Mutating a minibinder against an Emiliania huxleyi phosphatase

Our target is a protein-tyrosine-phosphatase from Emiliania huxleyi, or possibly one domain of it: MSQASAATFSSTPQGHPFCLRVPLAKATANRCAGCGLDIRRHSREEVTDEQLLADDGKSSVVLPGELAVGSYKAALAVCREEHATNAVLNCAGYRLHAFLPATRAAFDRLRLESPPRLLDLEWEDSEAFRIPLEDLERGLAWASDRVRAGQMVLVNCAQGKSRSGTMAVAYVMRRLNLPVEEALTRVQQARPLVEPNSAFLEALRAFEGEIRAGGASLPAVLV

We start from this 65-residue minibinder: MDYGLTTTEKETIAIIFEEHYDELKDMSDEEIREFVYELLKDLYDEEKIQDMVNGHLDYFQANKR

Predicted structure:
């Protein structure tokens, strides 16, 4: 099984400890999204949650050529590499990237392009925070426009776990017309540590209802 | 200590301490407060910055290499 067309796909050597959070019987594929190996060759007993969740700064490709998820470190890498084909959807707010003058300037450069290659959403990772539906729609529309222009979108938050995971799930739901559970599984296959908090799961279920009410609406992406 | 910080504020201070570890590890607490203030003064008021630093500082000192 080849992922050769994925620009930012992260590959892990054979035998890495744990890549998939859902039971194998419920997965749509037998392959680990992180390493490509049969999922049955992985052992949870050899991996602690701390080891699984260690942030290596790499992005996780969810949809090849379209969408990846990562922590703030992945966003910094995009900024430092200055690749014209990458765009950043930051779900953790402007201030997350503003703490260094040099980093702020590079990110502001992306924001000031026409069209922008960076969009900020101001989400708190708290069960008290309610994601505005218009933010989901704005983020999805912007990301789809970036992909139509030939760019790949990195969705980030601080850890690449809850906020950015939620946005990625919403993108997959609309792009592939999948229910929340299948979309979450797909994102978790690419990035096992993705775990929207309970309020964000509620937001995704409400969003699922909006997709169903609107019919088989397809994203603007032509792939 | 929580100091009433949002998740974003806690994340911001944690990232600053991680990304500047090599500079901060040899600083006194007061030097750290000054260093962080200069980074954040355009984003937060002084009282908030001090709360953010003080909320993370004990963890940082306990977990230095």
């Amino acid at each position: 099984m080849s992922q050769a067309s994925a620009a930012t796909f992260s590959s892990t050597p054979q035998g890495h400890p744990f890549c998939l959070r859902v039971p194998l019987a419920k997965a749509t594929a037998n392959r680990c999204a992180g390493c490509g190996l049969d999922i049955r060759r992985h052992s949870r007993e050899e991996v602690t949650d701390e080891q699984l969740l260690a942030d290596d700064g790499k992005s996780s490709v969810v949809l090849p050529g379209e969408l990846a998820v990562g922590s703030y470190k992945a966003a910094l890498a995009v900024c430092r590499e200055e690749h014209a084909t990458n765009a950043v959807l930051n779900c953790a707010g402007y201030r997350l990237h503003a703490f260094l003058p040099a980093t702020r300037a590079a990110f502001d450069r992306l924001r000031l392009e026409s069209p922008p290659r960076l969009l900020d959403l101001e989400w708190e990772d708290s069960e008290a925070f309610r994601i505005p539906l218009e933010d989901l729609e704005r983020g999805l529309a912007w990301a789809s426009d970036r992909v139509r222009a030939g760019q790949m979108v990195l969705v980030n938050c601080a850890q690449g776990k809850s906020r950015s995971g939620t946005m990625a799930v919403a993108y997959v739901m609309r792009r592939l017309n999948l229910p929340v559970e299948e979309a979450l599984t797909r994102v978790q296959q690419a990035r096992p540590l993705v775990e929207p908090n309970s309020a964000f799961l509620e937001a995704l279920r409400a969003f699922e209802g909006e997709i169903r009410a609107g019919g088989a609406s397809l994203p603007a992406v032509l792939v | 200590m929580d100091y009433g910080l949002t998740t974003t504020e806690k994340e911001t201070i944690a990232i600053i301490f991680e990304e500047h570890y090599d500079e901060l590890k040899d600083m006194s607490d007061e030097e750290i407060r000054e260093f962080v203030y200069e980074l954040l003064k355009d984003l937060y008021d002084e009282e908030k910055i001090q709360d953010m630093v003080n909320g993370h500082l004990d963890y940082f000192q306990a977990n230095k290499r």

The site on the target combines a greasy patch around Tyr72, Leu96, Phe99 and Leu100, flanked by Arg95, with a charged region around Glu124, Asp125 and Arg163. The binder lays its first helix across both, while Leu43 and Tyr44, in the loop after its second helix, meet the target's Arg95. All structures and outcomes here are computational predictions, and none comes from an assay. Each mutant is made from the current lead and compared with it.

We begin with Ile15 to Tyr, and computed binding goes down. The isoleucine rests against the target's Tyr72 and Phe99, whereas with tyrosine the binder has no reliably predicted placement. A large ring may fit poorly between those aromatics, though we have no new contacts to check.

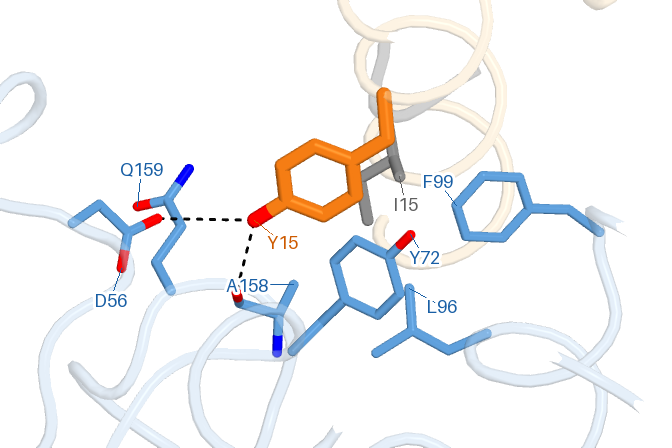
Ile15 to Tyr, with the old side chain gray, the new one orange and target residues, including Tyr72, Leu96 and Phe99, blue. Dashes in these pictures mark polar contacts in a single prediction; some don't hold up in repeat predictions, and the text doesn't count them.

Next, Ile15 to Glu together with Glu18 to Ile gives a large predicted loss. Again the placement is uncertain. A charge at 15 would face the target's aromatics, and position 18 gives up an acid that grazed the target's Lys73. Either could be costly.

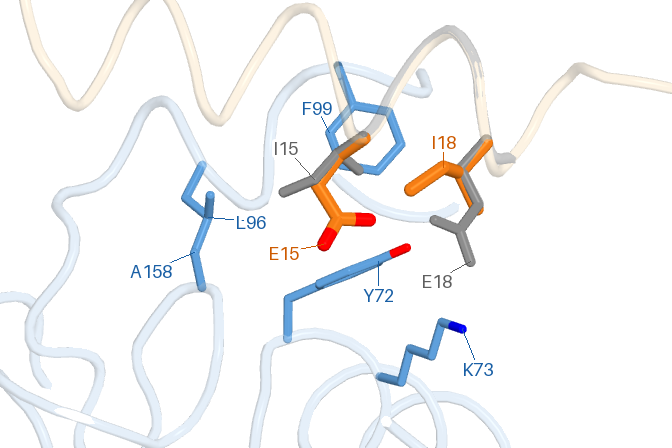
Ile15 to Glu and Glu18 to Ile, laid onto the earlier pose beside the target's Tyr72, Lys73 and Phe99.

Thr12 to Ile, paired with Ala62 to Lys, is favored by the calculation. Threonine only brushed the target's Arg95, but isoleucine nestles against Arg95, Leu96 and Phe99. The binder's Leu40 and Leu43 also reach Phe99, although its His20 slips off Leu100. Position 62 lies away from the target, so fuller burial of the greasy patch is the likelier explanation, without being isolated. Both mutations enter the current lead.

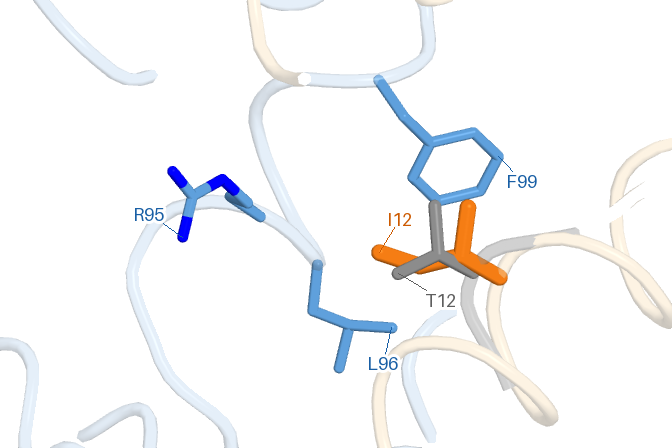
Thr12 to Ile, with the target's Arg95, Leu96 and Phe99.

With Thr7 to Tyr, we see a predicted loss. Threonine's backbone hydrogen-bonds to the target's Glu124, and its side chain to the backbone of Asp125. Tyrosine leans on those residues and Arg163 but keeps neither bond. The binder shifts, its Glu19 gaining a salt bridge to Lys73 and its Ile12 leaving Leu96. A short hydroxyl side chain seems the better anchor.

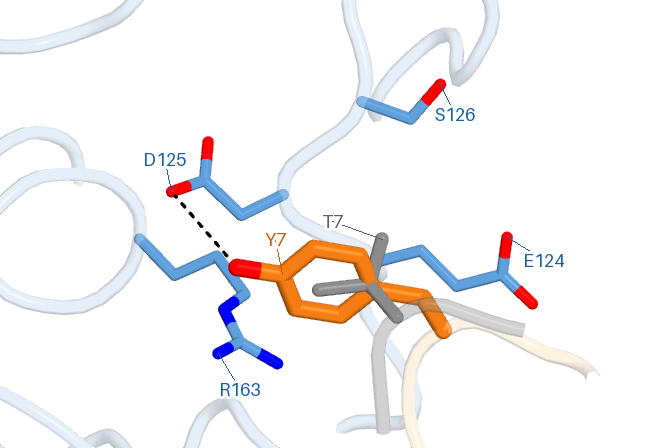
Thr7 to Tyr, with the target's Glu124, Asp125 and Arg163.

The mutant combining Glu11 to Met and Ile15 to Ser is inferior by the score. Methionine still touches the target's Ala158 but cannot form glutamate's salt bridge to Arg163. The small serine keeps Phe99 and loses Tyr72. As the binder shifts, its Thr7 hydrogen bonds go too, and we cannot divide the cost between the mutations.

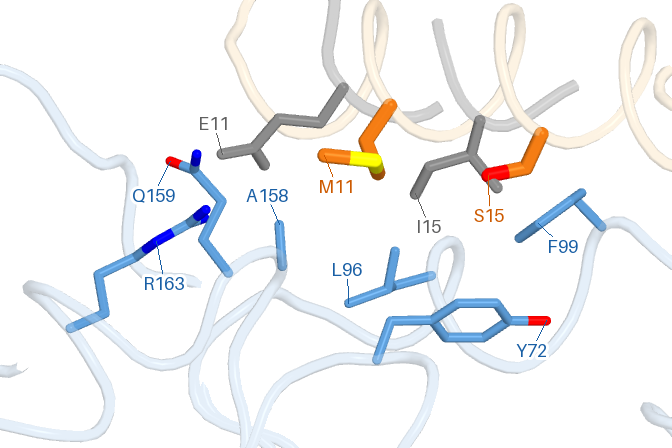
Glu11 to Met and Ile15 to Ser, with the target's Tyr72, Phe99, Ala158 and Arg163.

Now take His20 to Leu: computed binding goes up. Both side chains only skim the target's Leu100, though the binder's Leu39 now meets it too. A nonpolar residue plausibly suits this greasy edge, and leucine favors helices, but the direct contact explains little. Leu20 is carried forward.

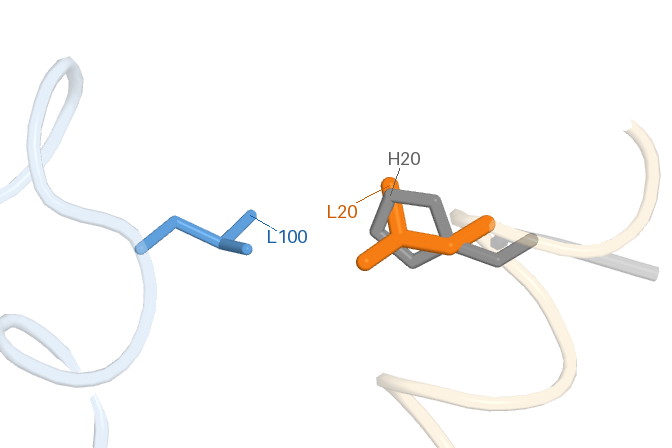
His20 to Leu, beside the target's Leu100.

Ile13 to Val, His56 to Phe and Phe60 to Tyr together bring a predicted gain. None of these positions touches the target consistently, before or after. Elsewhere, the binder's Leu20 settles onto Leu100, while its Leu39 leaves Leu100 and its Leu40 draws back from Phe99. The helices may fit together differently, but the contacts give no clear reason. All three mutations join the current lead.

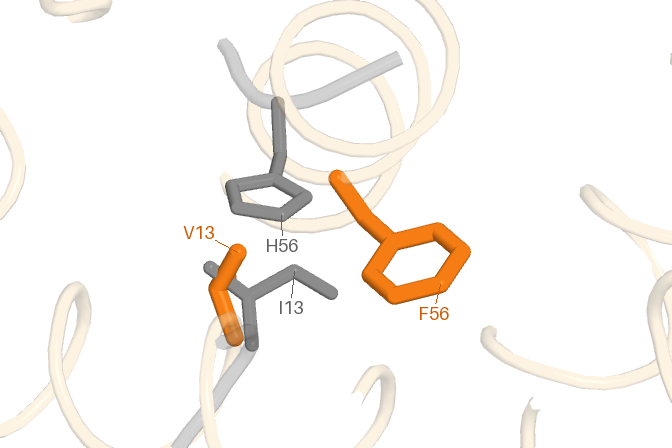
Ile13 to Val and His56 to Phe, with no target residue near enough to draw.

When we make Ile12 to Met, Leu39 to Met and Leu43 to Phe, computed binding goes down sharply. Met12 keeps the target's Arg95 and Phe99 but loses Leu96, which the binder's Ile15 picks up. Position 39 moves from Pro101 to Phe99 and Leu100, and Phe43 keeps all of leucine's partners. These modest changes hardly explain so large a drop, although longer or bulkier side chains may crowd around Phe99.

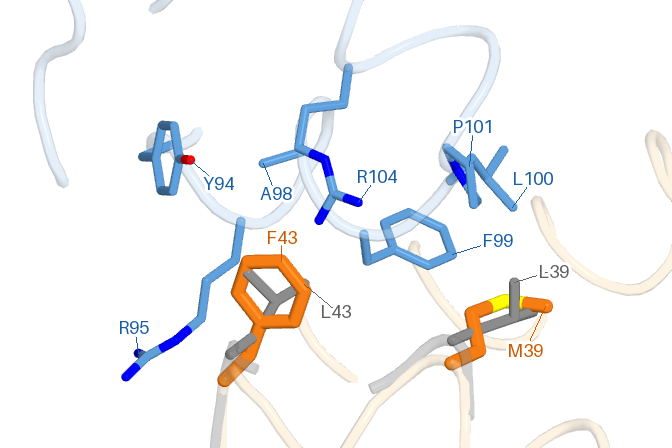
Leu43 to Phe and Leu39 to Met, with the target's Arg95, Ala98, Phe99, Leu100 and Pro101.

Ile12 to Glu, on its own, is strongly disfavored by the calculation. Of isoleucine's partners on the target, glutamate retains only Phe99, and it makes no salt bridge with nearby Arg95. The binder's Thr7 also loses its hydrogen bonds, and its Thr8 loses one to Arg163. We can infer that this spot wants hydrocarbon, and that a charge here unsettles the start of the helix.

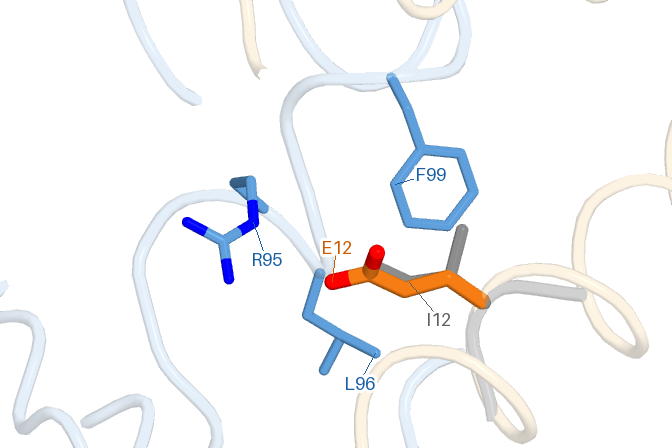
Ile12 to Glu, with the target's Arg95, Leu96 and Phe99.

For Glu11 to Ile, Leu43 to Thr and Tyr44 to Phe, the result is a large predicted loss. The binder adopts a different pose. Ile11 has no bridge to the target's Arg163 and touches Leu52 and Tyr72 as well as Ala158. Thr43 gives up Ala98, Phe99 and the backbone hydrogen bond to Arg95, while Phe44 stays against Arg95. Weakening two separate anchors probably lets the binder move.

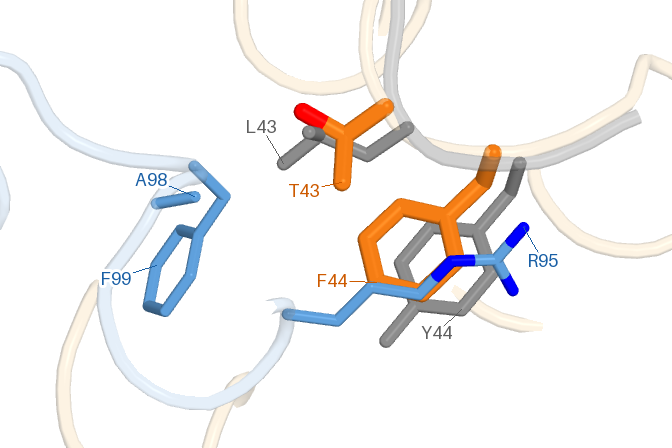
Leu43 to Thr and Tyr44 to Phe, with the old binder laid onto the new pose beside the target's Arg95, Ala98 and Phe99.

Glu11 to Trp is inferior by the score. The ring lies against the target's Ala158 and Gln159, but the Arg163 salt bridge is gone. The binder shifts, and its Glu19 loses a hydrogen bond to Tyr72. This single mutation suggests that extra bulk cannot replace the charge pair.

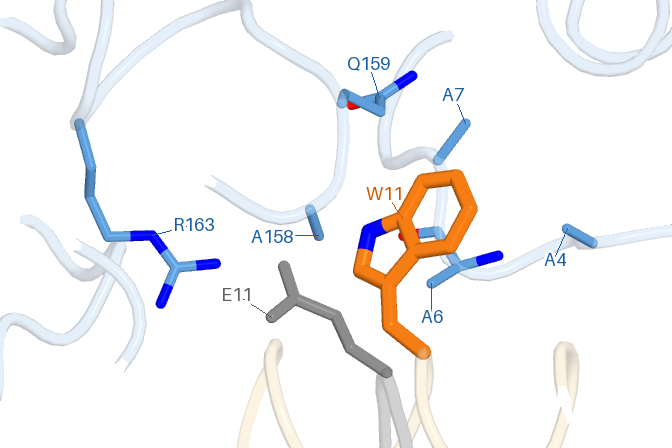
Glu11 to Trp, with the target's Ala158, Gln159 and Arg163.

Ile49 to Val with Asp51 to Asn leaves computed binding essentially unchanged. Both are conservative swaps in the third helix, out of regular reach of the target before and after. Neither is kept.

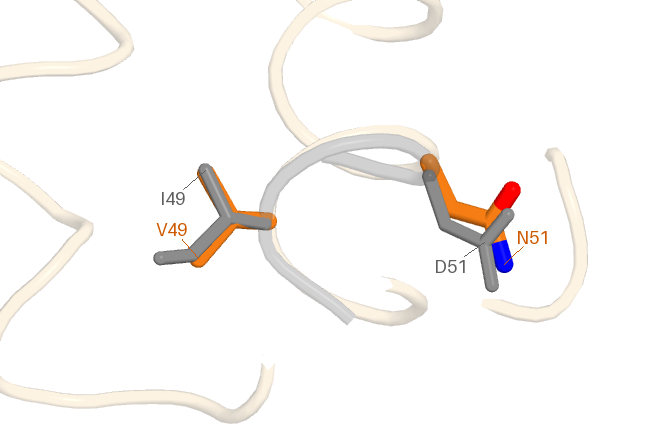
Ile49 to Val and Asp51 to Asn, with no target residue near enough to draw.

Glu11 to Asp, alongside Leu24 to Met, is superior by the score. Aspartate keeps both the contact with the target's Ala158 and the salt bridge to Arg163, while position 24 stays clear of the interface. A shorter acid may hold the bridge with less flexibility, but unchanged contacts cannot tell us which mutation helps. Both pass into the current lead.

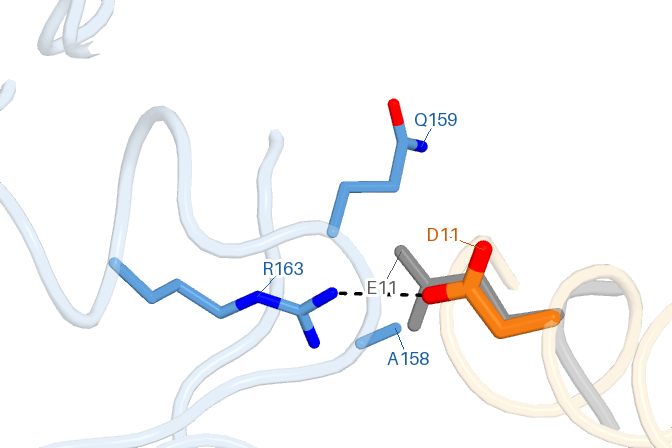
Glu11 to Asp, with the target's Ala158, Gln159 and Arg163.

The combination of Ile15 to Leu, Glu19 to Asp and Leu40 to Asn is disfavored by the calculation. Leu15 keeps the target's Tyr72 and Phe99. Asp19, apparently too short, loses the Tyr72 hydrogen bond and only grazes Phe99 and Leu100. Asn40 gives up a faint contact with Phe99, and the binder's Leu39 leaves Pro101. Any of the mutations could contribute.

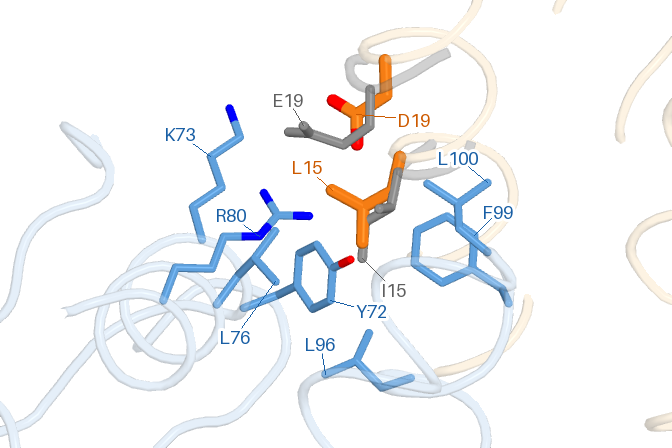
Ile15 to Leu and Glu19 to Asp, with the target's Tyr72, Phe99 and Leu100.

With Ile15 to Met and Glu19 to Phe, computed binding goes down. Methionine adds the target's Leu96 to Tyr72 and Phe99. Phenylalanine lies against Tyr72, Lys73 and Leu100 but cannot make glutamate's hydrogen bond to Tyr72. That missing bond may outweigh the added contact, though the methionine could also be responsible.

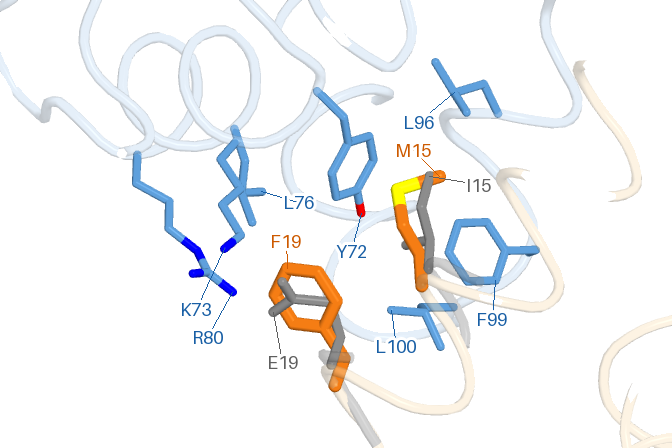
Ile15 to Met and Glu19 to Phe, with the target's Tyr72, Lys73, Leu96, Phe99 and Leu100.

The best design overall is therefore the one that introduced Asp11 and Met24, and it also carries Ile12, Val13, Leu20, Phe56, Tyr60 and Lys62. It shows a large predicted gain over the start, with a confidently modelled interface: MDYGLTTTEKDIVAIIFEELYDEMKDMSDEEIREFVYELLKDLYDEEKIQDMVNGFLDYYQKNKR

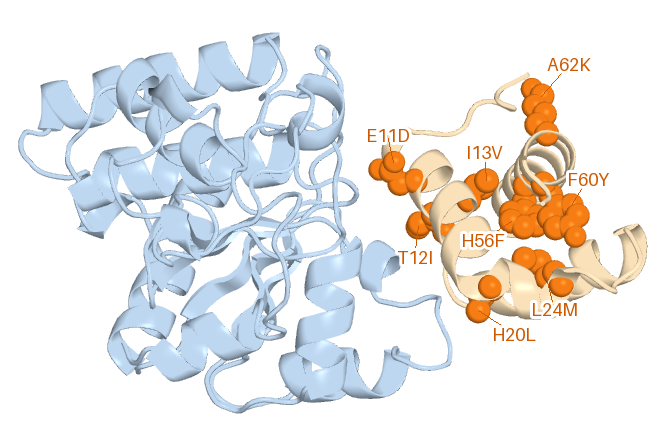
The final complex, with the target pale blue, the binder pale orange and side chains that differ from the start as orange spheres.

So what does this target want? At the charged end, the predictions favor the binder's Thr7 and Thr8 hydrogen-bonding to the target's Glu124, Asp125 and Arg163, and an acid at 11 pairing with Arg163. Over the greasy patch they favor branched hydrocarbon: isoleucines at 12 and 15, joined by Ile16, around the target's Phe99, and leucine at 20 against Leu100. In the final model, the binder's Glu19 hydrogen-bonds to Tyr72 and its Glu18 pairs with Lys73, while its Leu39, Leu43 and Tyr44 cover the side from Arg95 to Pro101. The support for keeping 18, 19, 39 and 43 comes only from combined mutations.

The predictions argue against large rings at 7, 11 and 15, charge on the greasy patch, and trading a salt bridge or hydrogen bond for more surface contact.